Biochemist: How does a binder grip a surface full of acidic and amide side chains, which water already solvates well? That is the problem at this largely helical site on a RidA family protein from Pseudomonadota. Our binder is a nanobody, numbered sequentially rather than by an antibody scheme.

The target sequence is: MATITRLRKSRRMSQIVRHGSTIHLAGQIADDCSQAIEGQSQEVFGNIDALLAEIGLTKSSIVFAQMWLSDLADFAGMNSAWEAWVDPEDPPGRATCQVGLARAGARIEILITAAAEG

The starting nanobody is: DVQLVESGGGLVQAGGSLRLSCAASGFTFSTGYSYWGRQAPGKGREWVSGIYGPDGTIAYASSVKGRFTISRDNAKNTLYLQMNNLKPEDTALYYCAKVVLAGASVRSYWGQGTQVTVSS

Structural biologist: All the structures and binding outcomes I describe are computed, not measured.

Biochemist: Does Y52F in CDR2, together with L101Y in CDR3, make this a better binder?

Structural biologist: No, it is predicted to be far worse. Originally, the binder's Y52 hydrogen-bonds to target Q42 and lies against F45, G46 and W85, while L101 rests on target R8, A50, L51 and E54. The variant cannot be placed reliably, so I can't blame either change.

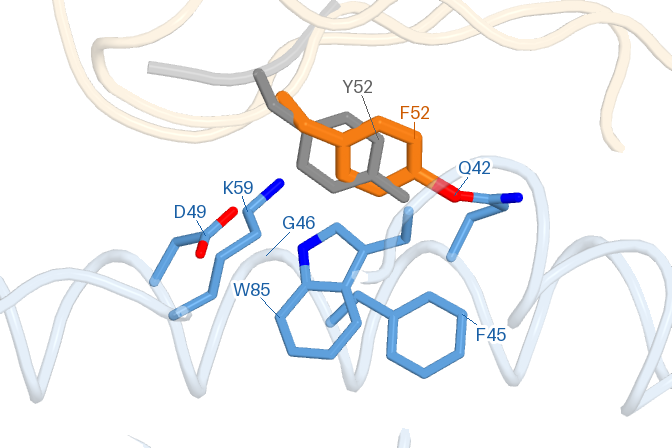
Y52F near target Q42, F45 and W85, with the old side chain gray, the new one orange and target residues blue. The close-ups each come from a single predicted structure, whose polar contacts are dashed; the discussion ignores those that don't recur across predictions.

Biochemist: Which way does affinity move with L101P?

Structural biologist: Sharply downward, in the prediction. Proline keeps target R8 but loses A50, L51 and E54. It probably lacks leucine's reach to that helical patch, and it may also constrain the loop.

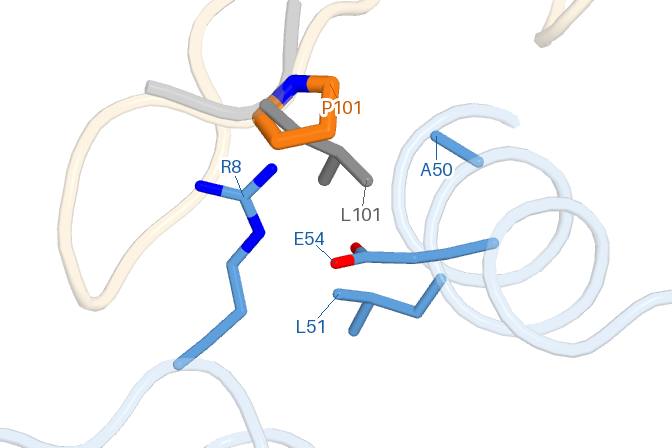
L101P with target R8, A50, L51 and E54.

Biochemist: Does P54A make the nanobody bind better?

Structural biologist: Yes, predicted binding goes up. Neither residue at this CDR2 position touches the target consistently, so contacts don't explain it. Perhaps removing the proline ring lets the loop relax. P54A is carried forward.

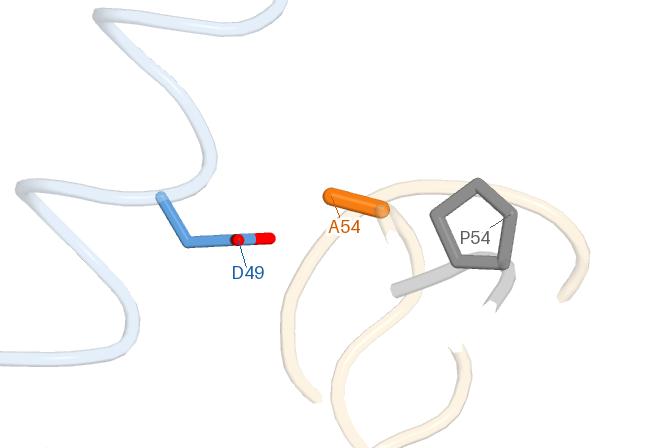
P54A with target D49.

Biochemist: What is the expected outcome of A104G with S105G, relative to the best design so far?

Structural biologist: Binding is likely impaired. In CDR3, A104 sits against target K9 and S10, and its backbone hydrogen-bonds to Q15. Glycine only grazes them, and position 105 is marginal either way. Adjacent glycines may make the loop too flexible.

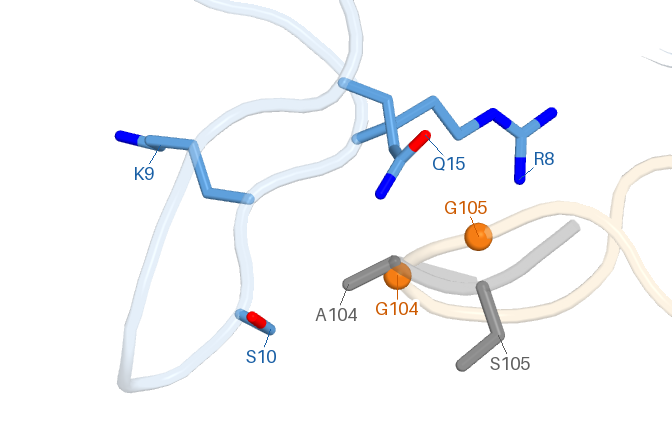
A104G and S105G with target R8, K9, S10 and Q15.

Biochemist: Do Y33S, Y52I and V106K reduce the hold on the target?

Structural biologist: Yes, the modelled hold is greatly reduced. In CDR1, serine gives up Y33's packing against target Q42, E43 and G46. I52 cannot supply tyrosine's hydrogen bonds to target Q42. In CDR3, K106 bonds to target Q15 and Q28 but leaves L51. Lost packing may matter, though the changes can't be separated.

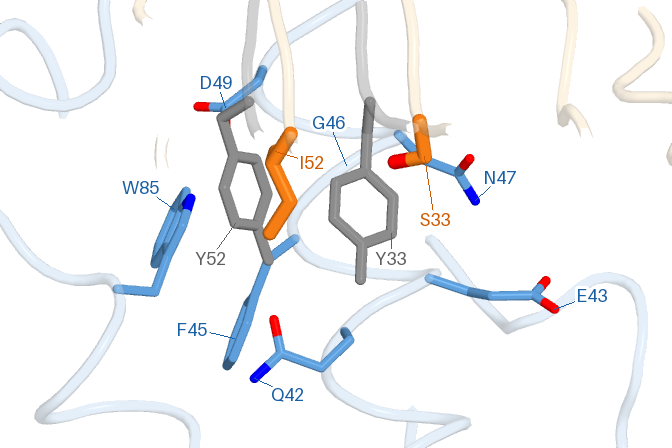
Y52I and Y33S with target Q42, E43, F45, G46 and W85.

Biochemist: How is binding affected by A102Q?

Structural biologist: It isn't, really, by the prediction. Alanine and glutamine alike just brush target R8, so this CDR3 side chain seems to contribute little. Alanine stays.

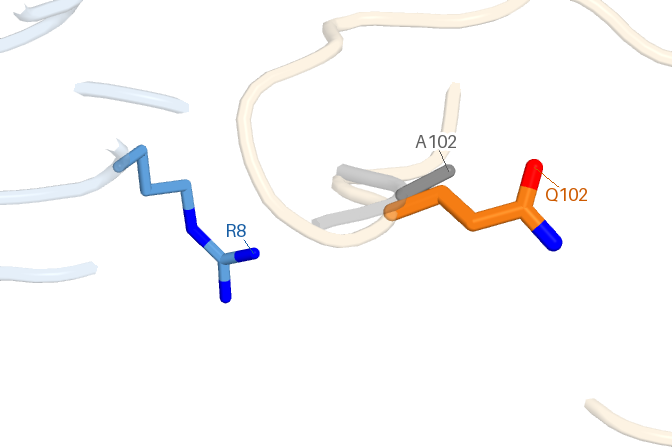
A102Q with target R8.

Biochemist: Do T57W, V99W and V106Y make a better binder?

Structural biologist: No, a far worse one is predicted, with no dependable pose. Beforehand, T57 in CDR2 hydrogen-bonds to target K59, the CDR3 valines meet target N47, and V106 also reaches target L51. Three large rings may not fit where compact residues sit.

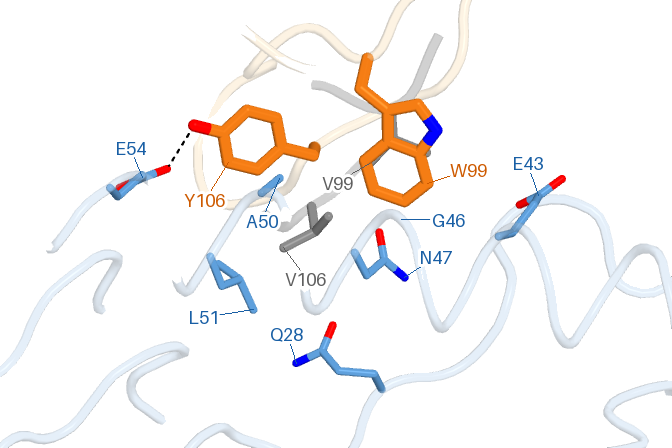
V106Y and V99W with target E43, N47, A50 and L51.

Biochemist: In which direction do A59S, R107N and S108N move affinity?

Structural biologist: Downward, as modelled. Binder positions 59 and 107 hardly touch the target before or after, and N108 retains serine's hydrogen bonds to target D31 and E43. Elsewhere, Y52 loses target D49 and T57 loses its bond to target K59. The cost may be indirect, and I can't assign it to one change.

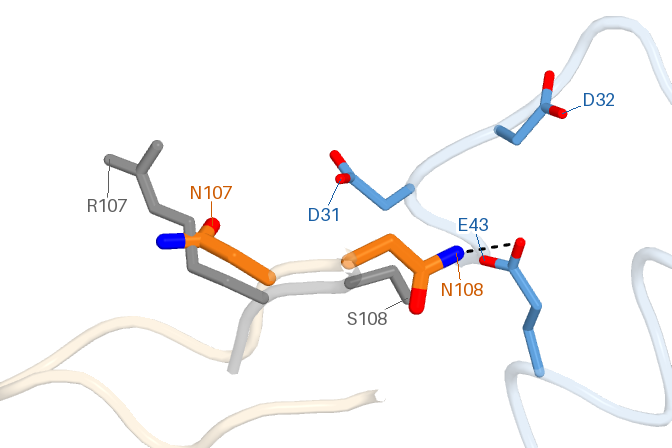
S108N and R107N with target D31, D32 and E43.

Biochemist: Quick question: does T57Y with V106L improve binding?

Structural biologist: No, predicted binding is far worse. L106 touches target N47 and L51 just as valine does. Y57 lies against target K59 in place of hydrogen-bonding to it, and binder D55 loses its salt bridge to that lysine. Y52's bond to the target Q42 backbone also goes, as does V99's contact with target N47. A disturbed CDR2 is one plausible cause.

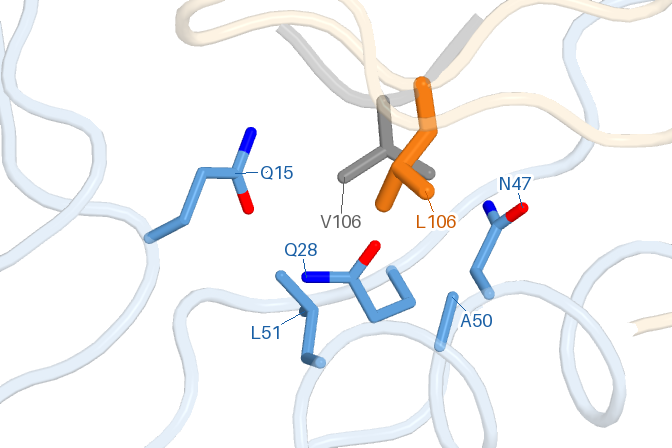
V106L with target N47, A50 and L51.

Biochemist: Give me the expected outcome for Y52V, A59T and V99Y.

Structural biologist: Likely severely impaired, and no trustworthy complex emerges. Valine removes the ring that covers target F45 and W85, while tyrosine adds bulk where V99 meets target N47. Either could hurt, and I can't clear A59T, although that alanine only skims the target.

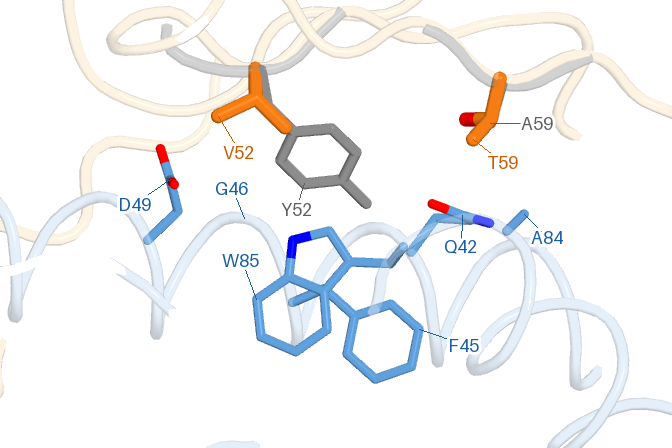
Y52V and A59T, laid onto the earlier design's pose, with target Q42, F45, A84 and W85.

Biochemist: Does Y52F with V99I weaken the hold?

Structural biologist: No, the predicted hold becomes firmer. F52 gives up the hydrogen bonds to target Q42 but stays against F45, D49 and W85. I99, one carbon larger than valine, extends from target N47 to E43 and G46, while Y33 loses its contact with target E43. Isoleucine may fill the space beside that glycine, which has no side chain. Both changes join the best design so far.

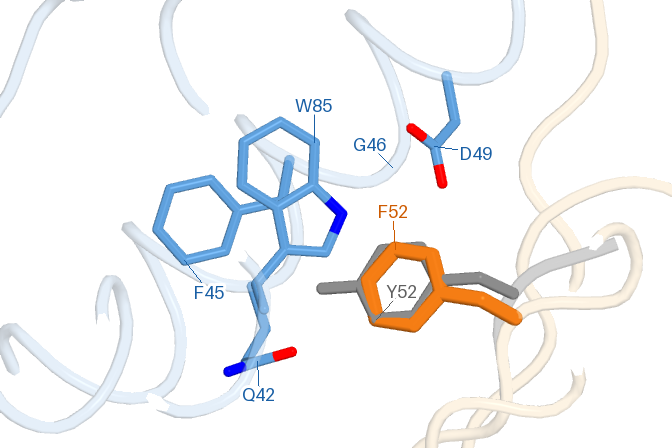
Y52F with target Q42, F45, D49 and W85.

Biochemist: How do Y35F, G53V and S108T affect binding?

Structural biologist: Positively, in the prediction. In CDR1, F35 settles against target E43, which tyrosine only grazes. S108 has little contact in the preceding design, whereas T108 packs against target D31 and E43 and hydrogen-bonds to each. Its branched side chain may steady that arrangement. V53, like the glycine, has no lasting contact. All three are kept, with the credit undivided.

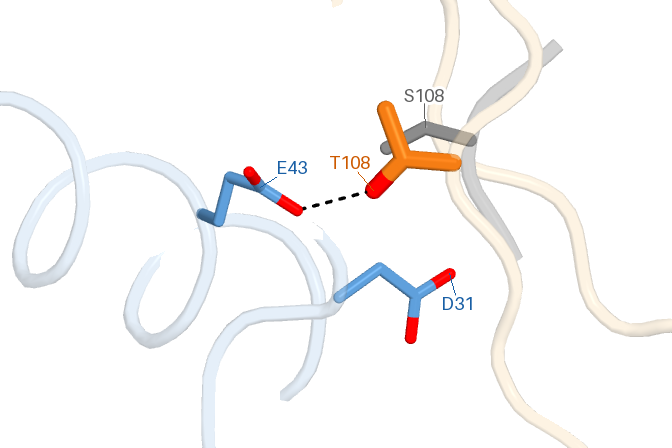
S108T with target D31 and E43.

Biochemist: Does V106Y alone make a better binder?

Structural biologist: No, a worse one, as computed. Tyrosine keeps target N47 and L51, adds A50 and hydrogen-bonds to E54. But the binder's L101 loses its packing against target A50, L51 and E54. The ring apparently gains its contacts by displacing a useful neighbour.

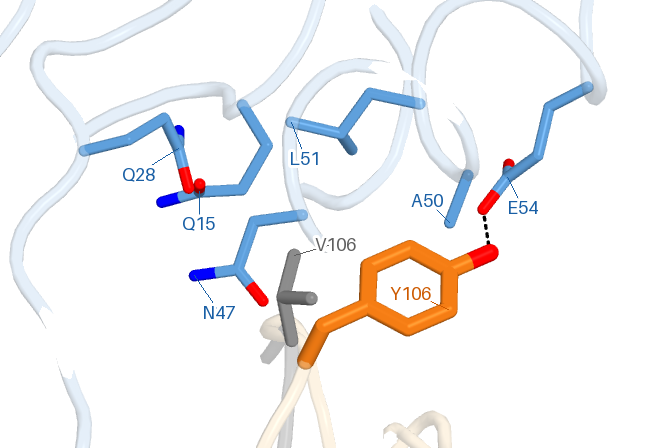
V106Y with target N47, A50, L51 and E54.

Biochemist: Where does affinity go with D55F and R107Y?

Structural biologist: Steeply downward, by prediction. In the best design so far, D55 forms a salt bridge with target K59, and R107 with target D31. F55 merely rests on target T58 and K59, and Y107 scarcely reaches its partner. Neutral rings seem poor substitutes for these complementary charges.

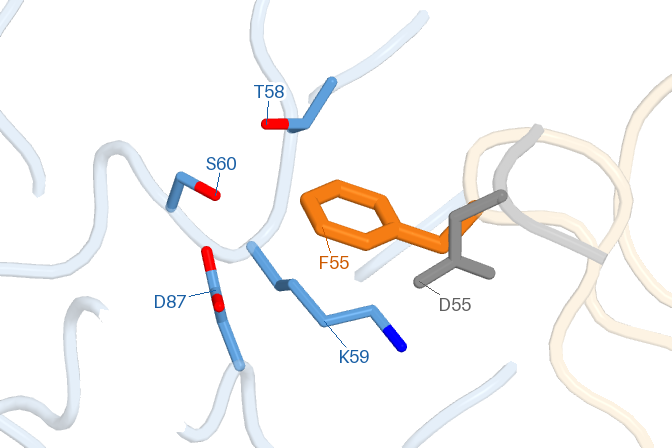
D55F with target T58 and K59.

Biochemist: Does F52Y by itself make it bind better?

Structural biologist: No, it is expected to bind worse. The hydroxyl restores hydrogen bonds to target Q42 and the ring keeps its packing, but binder Y33 loses its own bond to that glutamine. The tyrosines may compete, and burying a hydroxyl means stripping away its water. In this background, phenylalanine is favored.

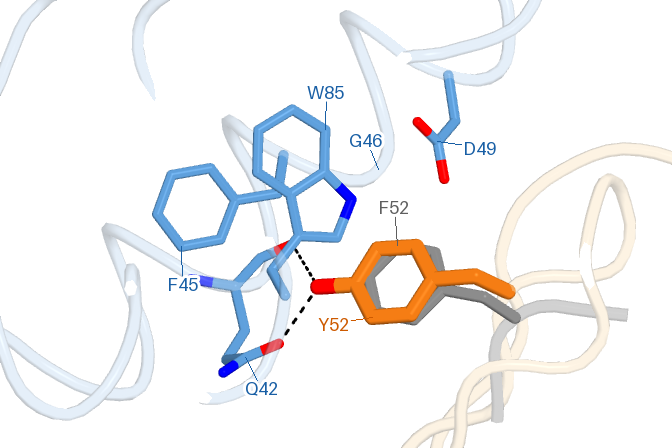
F52Y with target Q42, F45, D49 and W85.

Biochemist: What should I expect from F35Y and F52Y together?

Structural biologist: Binding is likely much impaired against the best design so far. Y52 again bonds to target Q42 while Y33 lets go, and Y35 barely reaches target E43, where F35 packs. The loss exceeds that from F52Y alone, which suggests that phenylalanine at 35 contributes too.

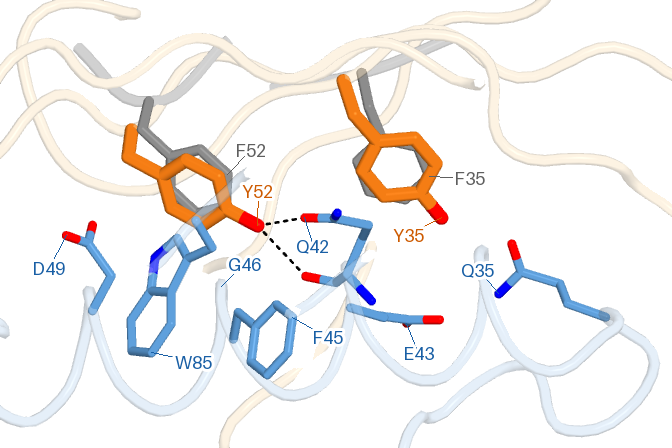
F52Y and F35Y with target Q35, Q42, E43 and F45.

Biochemist: Do D55Y and I99N loosen the grip?

Structural biologist: Yes, the predicted grip is far weaker. Y55 hydrogen-bonds to target D49 and the K59 backbone, but the salt bridge is gone, along with T57's bond to that lysine. N99 trades packing against target E43, G46 and N47 for a bond to the G46 backbone. The new hydrogen bonds apparently don't repay the lost charge pairing and nonpolar fit.

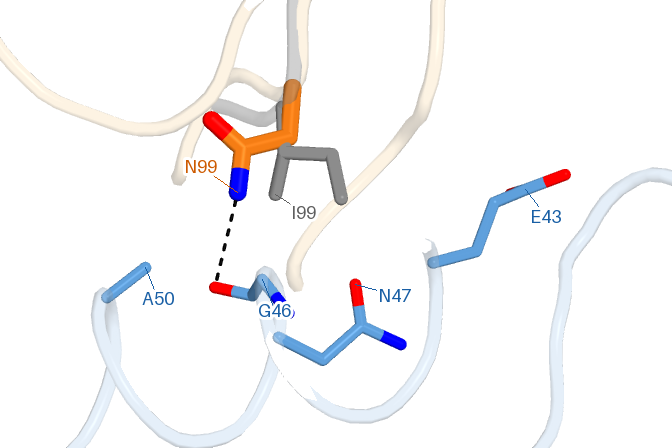
I99N with target E43, G46, N47 and A50.

Biochemist: How does binding respond to I99Y, S105N and T108E?

Structural biologist: Very negatively, in the model, and the variant has no reliable placement. Tyrosine may crowd the helix where I99 fits, and glutamate brings negative charge to where T108 meets target D31 and E43. Those are inferences from the old contacts, in which S105 only brushes target Q15.

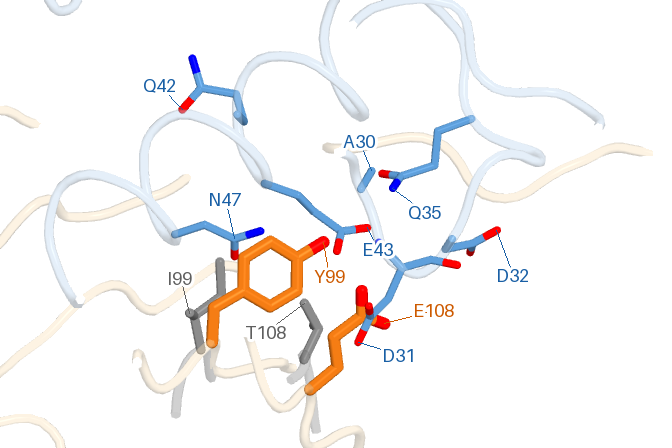
I99Y and T108E, laid onto the earlier design's pose, with target D31, D32, E43 and N47.

Biochemist: Does F52Y with S105G make a better binder?

Structural biologist: No, a far worse one is predicted. Y52 again replaces Y33 in bonding to target Q42. G105 loses only a faint contact itself, yet the backbone bonds from A104 to target Q15 and from T108 to target D31 disappear. Since F52Y alone costs less, serine may help hold CDR3 in shape.

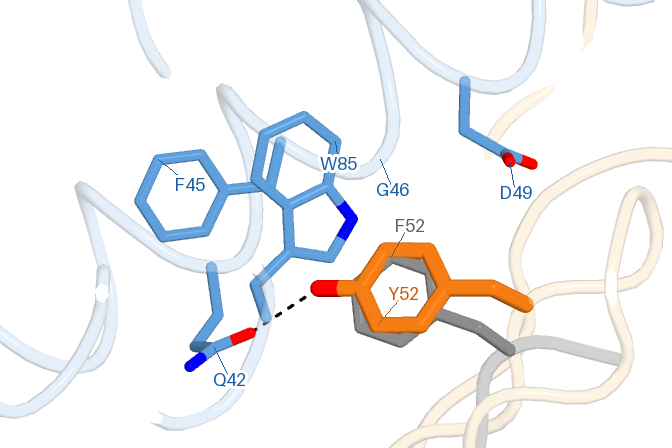
F52Y with target Q42, F45, G46 and W85.

Biochemist: Which design comes out best overall?

Structural biologist: The one carrying Y35F, Y52F, G53V, P54A, V99I and S108T. It is predicted to bind far better than the start, and its interface is modelled with confidence.

Its sequence is: DVQLVESGGGLVQAGGSLRLSCAASGFTFSTGYSFWGRQAPGKGREWVSGIFVADGTIAYASSVKGRFTISRDNAKNTLYLQMNNLKPEDTALYYCAKIVLAGASVRTYWGQGTQVTVSS

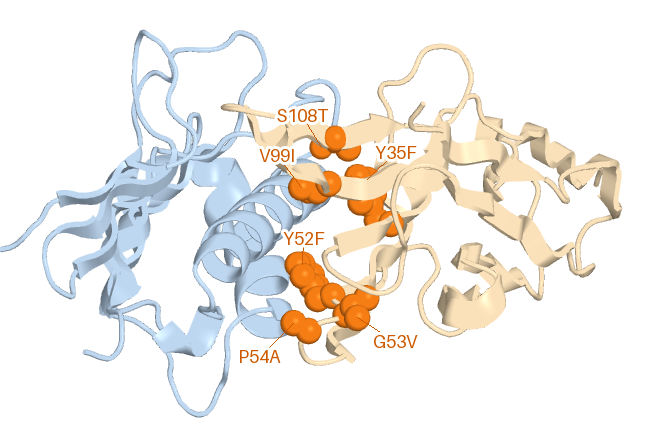
The final complex, with the target pale blue, the binder pale orange and side chains that differ from the start as orange spheres.

Biochemist: So what does this target want from a binder?

Structural biologist: The predictions favor closely fitted nonpolar side chains along the helical face, polar as it is. That means phenylalanine at 52 against target F45 and W85, and at 35 against target E43. In CDR3, they favor isoleucine at 99 over target G46 and N47, leucine at 101 on target A50 and L51, and a compact valine at 106 that leaves the leucine room. The binder's Y33 supplies the hydrogen bond to target Q42.

Around that core, they favor matched polar partners: D55 and T57 for target K59, R107 for target D31, and T108 for target D31 and E43. The backbone at binder G103 and A104 engages target R8 and Q15. Framework R45 pairs with target D32, and framework W47 covers target E38, G39 and Q42, though no variant tests them.

They disfavor proline at 101, tyrosine at 106, and restoring the hydroxyl at 52. Less certainly, because these changes come in combinations, they disfavor large rings at 57 or 99, glycines at 104 and 105, an acid at 108, and giving up the salt bridges. Judge each added contact by what it displaces.